User: The target is a protein adenylyltransferase from Enterobacterales.

Target sequence: MSKKVTEKQKHSLWLQRLEANFLASFQLDGTAFDPGPAHPGLPHLRALHHALFQDVLEDAGELRRIDIQLGDTPCCHFEYIEKEGNALMQSLEDENGLADLPLETLTERLAWYYCELTVLHPFLHGNGRAQRLLFEQVIIQAGFDIQWKNMDAESWQAANQASLDGDLSLLTAAFGKVVNERPESA

Starting minibinder: SIWDELFEEMREDDEFSSLSDEEIKELVESFKEIMDKLIERFPDAEEYLEDFKQVFKASLKKYLRKLN

A model of the two together, with the target as the first chain:
């Protein structure tokens, strides 16, 4: 029987690193989570992306330098990412990080910020997982819990597509399924 | 299918020109195996399948450049 080295055997260390990166995004979901800074900004989002992707992407933490489309929706022109990203994060700070809002209002504002960040699309790759981590931090800092596991992929995809078309109602409802009031401490 | 699309995308990409069709197929199967395990354990990971695909390709390009 002849020996044949498969691609999996030749590249096993790289595949192990890739699998570890994929798992890391979900193993930290809600259990040992860092609540993040009180006033997250674009530099913080870059740091999150770097921490998450530094072992698998050359451009971890780097803003993209080419224009991108999401389907038929053009994303922020790359020359304006820093300016528009800083403005978006300042707007979040001006709203007190969404703290002390009723849950219904919180989900509406989350949907708006999530859609705005989706269209900003600051990185070449890994935007979705960086956004997930950022919004976990925003929600926890605002005094709520989030359970992404309560979201199904088809509903999430439909909600995001509708938001790109100008309708935030599905994305608002989607956040309503996964965001919960935090029990008050004793 | 997303797996067939990934295979064709990689075949047409100059940065993967050092890989044979069989090598591409085996790498795509390895990625699919990782994704199947991940989604079984964490169903919400399916929301990020396109992101995982793009990171897989970008990471492979980086890795192949280091081998050469």

All structures and binding changes here are computed predictions, not measurements.

Binder Asp51 bonds to target Gly126 and Arg129, and binder Phe56 rests against target Trp14 and Leu18. With p.Asp51Phe and p.Phe56Met, should we expect improvement?

Advisor: No, expect a steep decline from the starting design, our reference. No reliable pose emerges, so losing Asp51's salt bridge is only a possible cause.

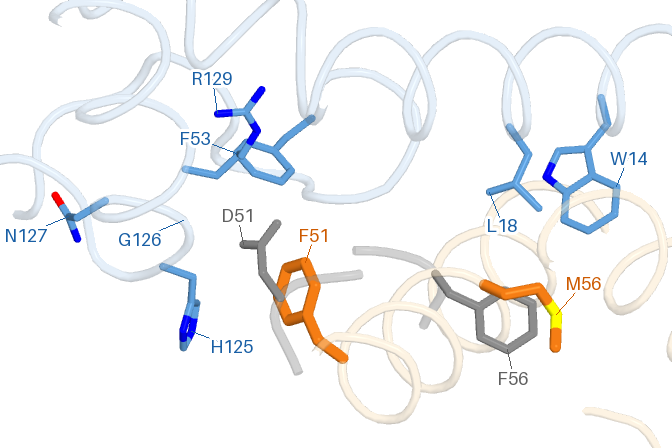
Binder p.Asp51Phe and p.Phe56Met, old side chains gray and new orange, with target Trp14, Leu18, Gly126 and Arg129 in blue. The close-ups each come from a single predicted structure, whose polar contacts are dashed; a bond that most other predictions lack is treated as absent in the text.

User: Binder Phe52 touches target Phe22, Phe26 and Arg129, and binder Leu60 touches target Trp14. Is p.Phe52Arg with p.Leu60Phe beneficial, detrimental or neutral?

Advisor: Strongly detrimental, as predicted. Arg52 meets target Phe22, Phe53 and Ser25 but leaves Phe26 and Arg129, while Phe60 adds target His11. A positive charge among aromatic rings, near another arginine, may be costly.

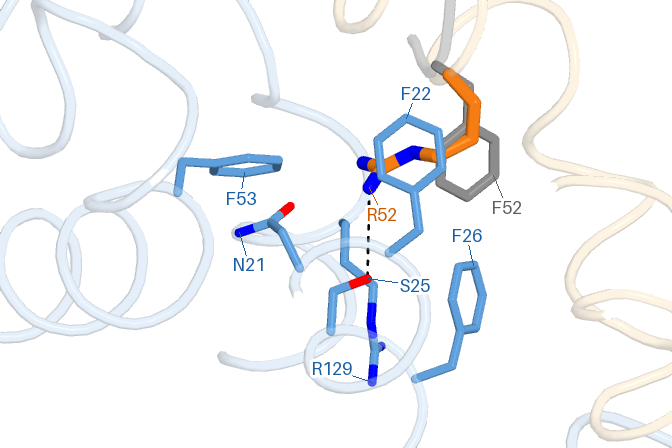
Binder p.Phe52Arg with target Phe22, Ser25, Phe26 and Arg129.

User: Binder Leu27 touches target Glu7, and binder Tyr63 hydrogen-bonds to target His11 beside Trp14. Gain, loss or no change from p.Leu27Ala and p.Tyr63Phe?

Advisor: No real change is expected, so the reference stays. Ala27 makes no lasting contact, and Phe63 lies against target Lys10, His11 and Trp14. The tyrosine hydroxyl seems dispensable.

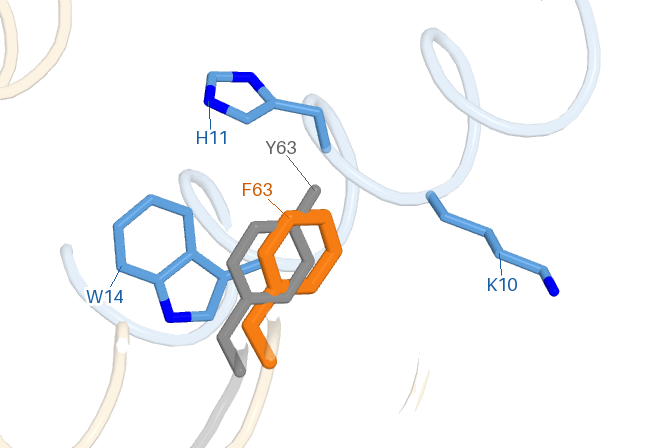
Binder p.Tyr63Phe with target Lys10, His11 and Trp14.

User: Binder Leu38 covers target Phe22, Leu23 and Phe26. Binder Asp44 pairs with target Arg132 and touches Phe26 and Trp148. Are p.Leu38Lys and p.Asp44Val likely to strengthen binding?

Advisor: No, predicted binding is far weaker. Lys38 bonds to the target backbone at Phe22 and Ala24, and Val44 shifts to target Met151 and Trp156. Either lost hydrophobic cover or the missing salt bridge could be responsible.

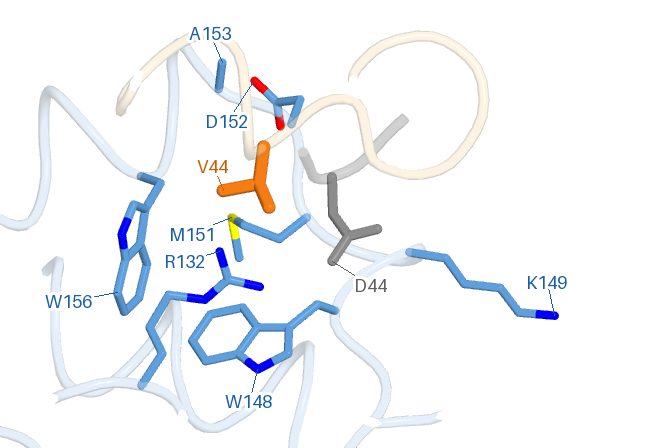
Binder p.Asp44Val with target Arg132, Met151 and Trp156.

User: Binder Leu27 touches target Glu7, and binder Tyr48 sits among target Phe26, Gly128, Arg129 and Arg132. Could you say whether p.Leu27Arg with p.Tyr48Trp is favourable?

Advisor: No, it is predicted to be unfavourable. Arg27 only grazes target His11 and Trp14. Trp48 reaches target Trp148 and Trp156 but leaves Phe26 and Arg129, suggesting that the larger ring fits tyrosine's site poorly.

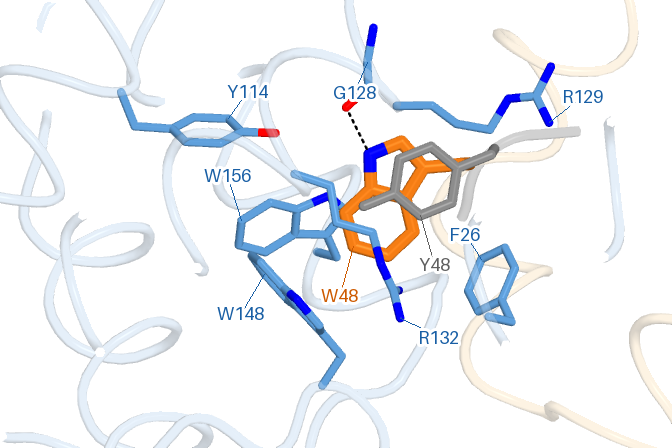
Binder p.Tyr48Trp with target Phe26, Arg129, Trp148 and Trp156.

User: Binder Met35 and Val55 both touch target Phe22, and Val55 also meets target Phe53. Should we expect p.Met35Val and p.Val55Phe to improve the binder?

Advisor: No, expect a large decline. This candidate has no dependable pose to explain it, though phenylalanine may crowd the target's rings.

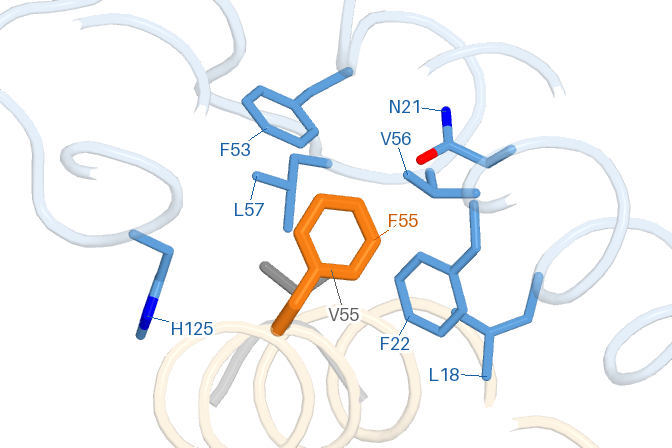
Binder p.Val55Phe with target Phe22 and Phe53.

User: Binder Glu33 forms a salt bridge with target Lys8, and binder Lys62 lies along target Leu57 and Glu58. Which label fits p.Glu33Val with p.Lys62Met: beneficial, detrimental or neutral?

Advisor: Neutral in the predictions, so neither is kept. Val33 has no stable partner, while Met62 touches target Val56, Leu57 and Glu58. The bridge to Lys8 appears to matter little.

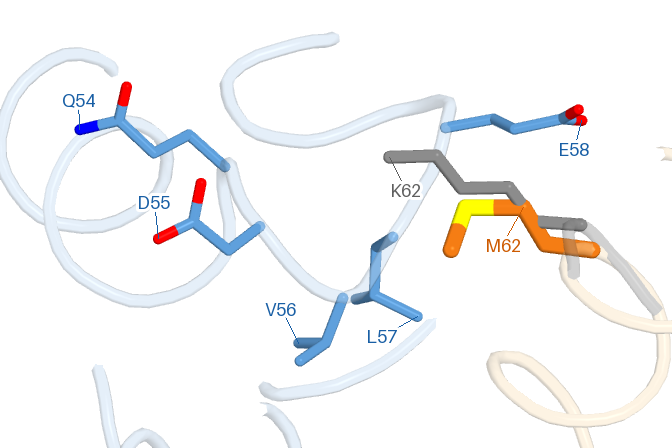
Binder p.Lys62Met with target Val56, Leu57 and Glu58.

User: Binder Leu27 touches target Glu7, and binder Tyr63 meets target His11 and Trp14. Gain, loss or no change from p.Leu27Phe and p.Tyr63His?

Advisor: A predicted gain, and this candidate becomes the reference. Phe27 settles against target His11 and Trp14. His63 keeps tyrosine's contacts, including the hydrogen bond to target His11, and joins binder Leu67 against target Lys10. The two rings may cover this helix better, though their contributions are not separated.

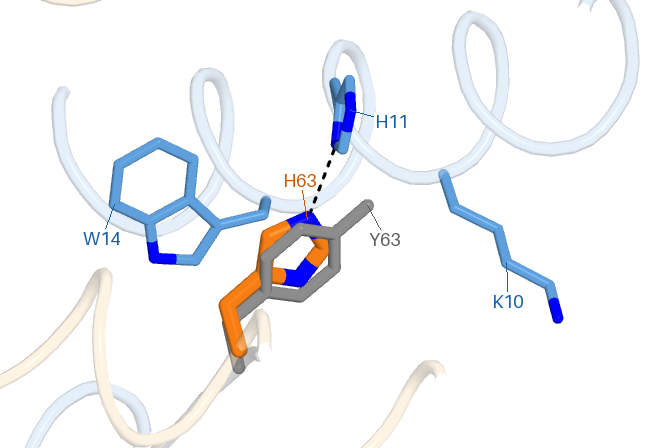
Binder p.Tyr63His with target Lys10, His11 and Trp14.

User: Binder Glu47 now touches target Ala153 and Trp156, and binder Val55 touches target Phe53. Are p.Glu47Asp and p.Val55Ile likely to strengthen binding?

Advisor: No, they are expected to weaken it greatly. Asp47 gains a salt bridge to target Arg132, and Ile55 adds target Phe22 and Leu57, which hardly explains a decline. Binder Phe31 loses target Phe22, however, hinting at disturbed packing.

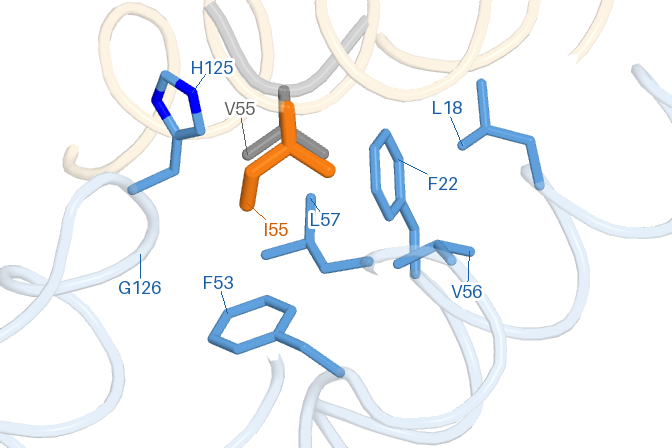
Binder p.Val55Ile with target Phe22, Phe53 and Leu57.

User: Binder Lys37 pairs with target Glu19, and binder Phe52 touches target Phe22, Phe26 and Arg129. Is p.Lys37Gln with p.Phe52Ile favourable?

Advisor: No, it is modelled as unfavourable. Gln37 only brushes target Glu19, and Ile52 keeps both target rings but loses Arg129. The lost charge pair and the shorter reach could each contribute.

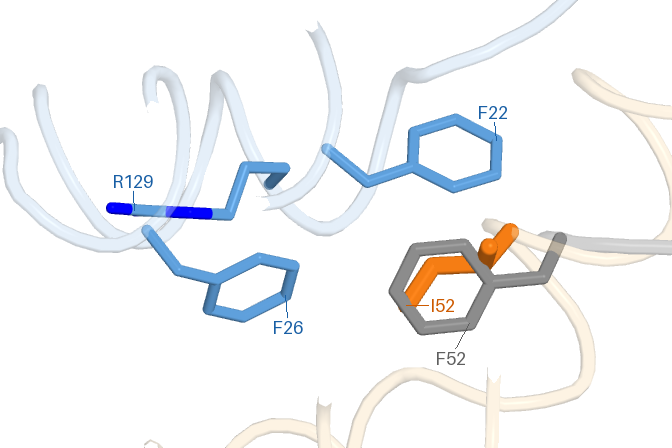
Binder p.Phe52Ile with target Phe22, Phe26 and Arg129.

User: Binder Asp44 pairs with target Arg132, and binder Val55 touches target Phe53. If we introduce p.Asp44Thr and p.Val55Ser, should we expect improvement?

Advisor: No, expect a sharp decline. Thr44 hydrogen-bonds to target Arg132, and Ser55 bonds to target Arg129 but leaves Phe53. These bonds probably cannot replace a salt bridge and a hydrophobic contact.

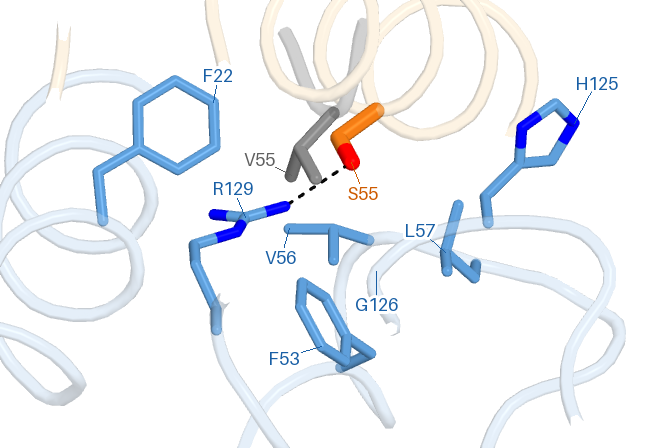
Binder p.Val55Ser with target Phe22, Phe53 and Arg129.

User: Binder Phe27 touches target His11 and Trp14, and binder Asp44 meets target Phe26, Arg132 and Trp148. Is p.Phe27Leu with p.Asp44Ser beneficial, detrimental or neutral?

Advisor: The prediction is strongly detrimental. Both new side chains merely skim the old partners. Serine cannot form the salt bridge, a plausible cause, though this candidate alone cannot clear Leu27.

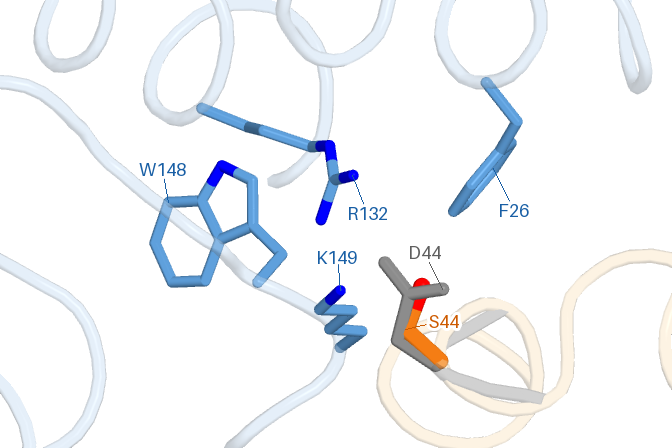
Binder p.Asp44Ser with target Phe26, Arg132 and Trp148.

User: Binder Phe27 touches target His11 and Trp14, and binder Lys62 touches target Glu58. Gain, loss or no change from p.Phe27Leu and p.Lys62Gln?

Advisor: Essentially no predicted change, so the reference stands. Leu27 grazes target Trp14 and Leu15. Gln62 bonds to the backbone of target Glu58, which loses its bridge to binder Arg65. Since Leu27 is tolerated here, Ser44 probably drives the previous candidate's decline.

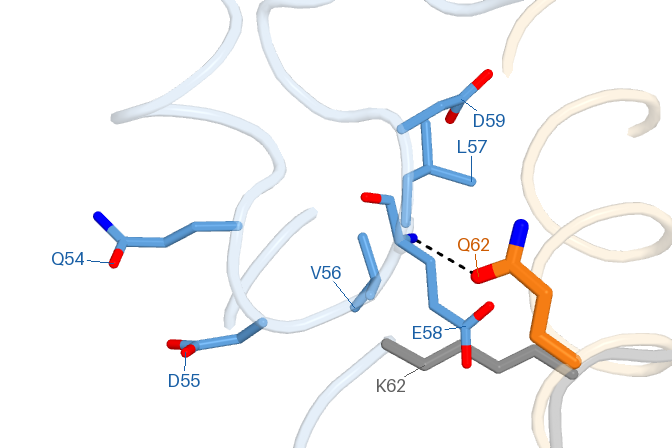
Binder p.Lys62Gln with target Leu57 and Glu58.

User: Binder Lys37 pairs with target Glu19, and binder Ser59 hydrogen-bonds to target Trp14 and the Val56 backbone. Are p.Lys37His and p.Ser59Lys likely to strengthen binding?

Advisor: No, computed binding is much weaker. His37 offers target Glu19 only a hydrogen bond, and Lys59 keeps target Val56 but loses Trp14. Lysine may be too long for serine's niche, and the lost charge pair may add to the cost.

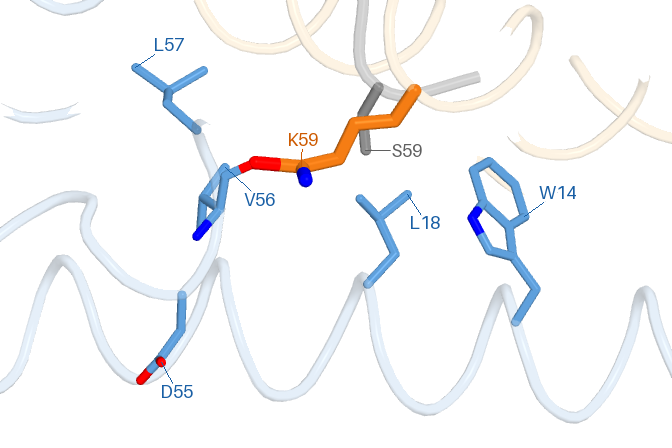
Binder p.Ser59Lys with target Trp14 and Val56.

User: Binder Tyr48 contacts target Phe26, Gly128, Arg129 and Arg132, and binder Phe56 contacts target Trp14 and Leu18. Would p.Tyr48Thr with p.Phe56Tyr be favourable?

Advisor: No, it is predicted to be very unfavourable. Tyr56 adds target Leu15, but Thr48 retains only target Phe26. Threonine is probably too short to span the site, though the new hydroxyl on Tyr56 could also hurt.

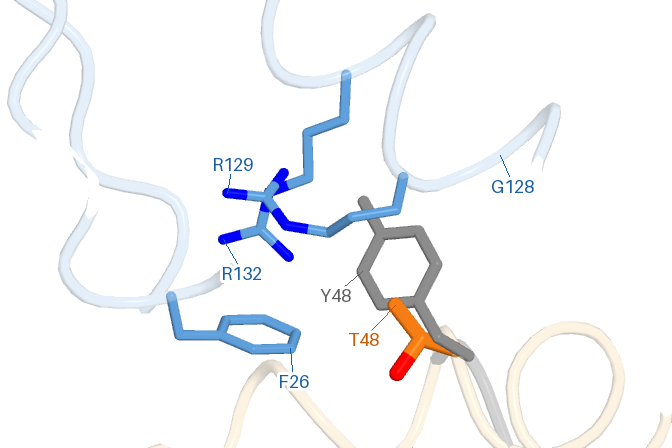
Binder p.Tyr48Thr with target Phe26, Gly128, Arg129 and Arg132.

User: Binder Arg41 grazes target Leu23 and Gln27, and binder Glu47 touches target Ala153 and Trp156. Should we expect improvement from p.Arg41Gln and p.Glu47Leu?

Advisor: No, expect no meaningful change, and neither is kept. Gln41 stays marginal, while Leu47 adds target Trp148 and Met151. Neither position seems to need its charge.

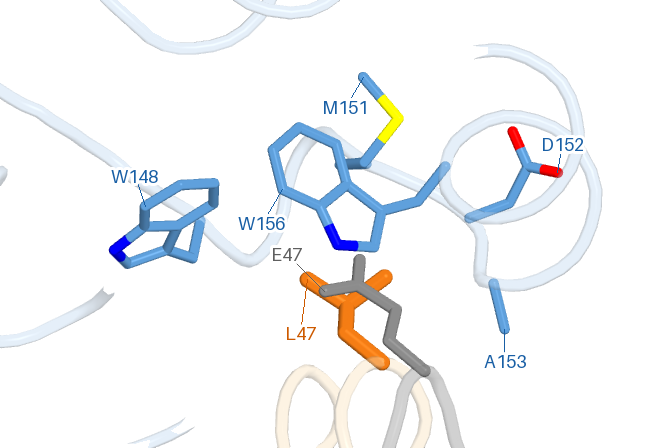
Binder p.Glu47Leu with target Trp148, Met151, Ala153 and Trp156.

User: Binder Asp51 pairs with target Arg129 and bonds to the Gly126 backbone. Binder Phe52 touches target Phe22, Phe26 and Arg129. Is p.Asp51Glu with p.Phe52Tyr beneficial, detrimental or neutral?

Advisor: Beneficial in the predictions, making this candidate the reference. Glu51 trades the salt bridge for hydrogen bonds to the target backbone at Gly128 and Arg129. Tyr52 sits among target Phe22, Phe26 and Phe53 and bonds to Ser25. The longer acid and the added hydroxyl may both help by reaching new polar partners.

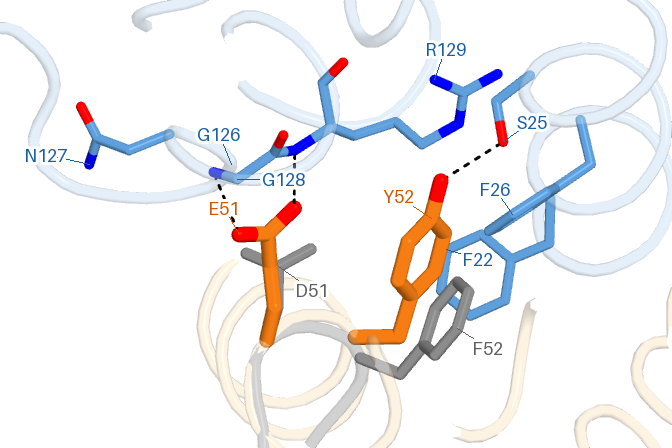
Binder p.Asp51Glu and p.Phe52Tyr with target Phe22, Ser25, Gly128 and Arg129.

User: Binder Tyr52 bonds to target Ser25, and binder His63 touches target Lys10, His11 and Trp14. Gain, loss or no change from p.Tyr52Phe and p.His63Tyr?

Advisor: A predicted loss. Phe52 regains target Arg129 but gives up Ser25 and Phe53, and neither Tyr63 nor binder Leu67 holds target Lys10. This suggests that Tyr52, His63 or both contribute to the earlier gains.

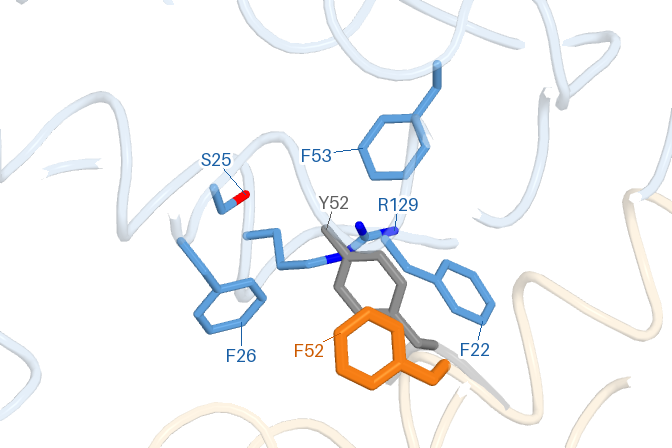
Binder p.Tyr52Phe with target Ser25, Phe53 and Arg129.

User: Which design is best overall?

Advisor: The one carrying p.Leu27Phe, p.Asp51Glu, p.Phe52Tyr and p.Tyr63His. It is predicted to be far better than the start, with a confidently modelled interface.

Final sequence: SIWDELFEEMREDDEFSSLSDEEIKEFVESFKEIMDKLIERFPDAEEYLEEYKQVFKASLKKHLRKLN

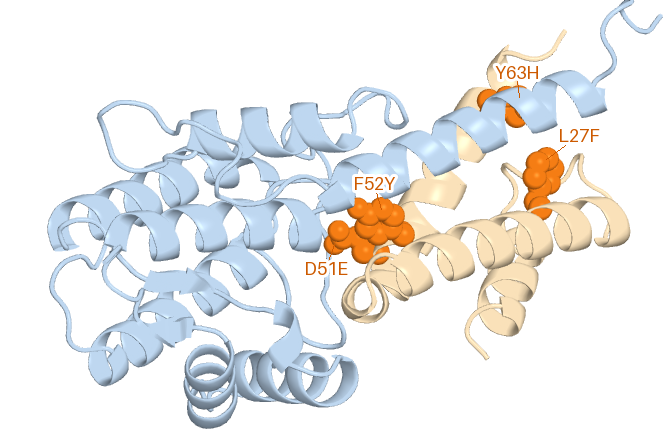
The final complex, target pale blue and binder pale orange, with side chains that differ from the start as orange spheres.

User: What does this target want from a binder?

Advisor: Replacements come in pairs, so individual preferences are inferences. The predictions favour hydrophobic cover over target Phe22, Phe26 and Phe53, supplied by binder Leu38, Tyr48, Tyr52 and a compact Val55, with Tyr52 also bonding to target Ser25.

Around that core, they favour binder Asp44 against target Arg132, binder Glu51 at the target's Gly128 and Arg129 backbone, and binder Lys37 opposite target Glu19. Near target His11 and Trp14, they favour a small, polar Ser59 and a His63 ring on the binder, with Phe27 less clearly needed.

Binder positions 33, 41 and 62 appear tolerant, and 47 accepts leucine. The predictions argue against removing the acids at 44 or 51, putting positive charge at 38, 52 or 59, losing the ring at 52, or resizing 48 or 55, even when doing so adds contacts.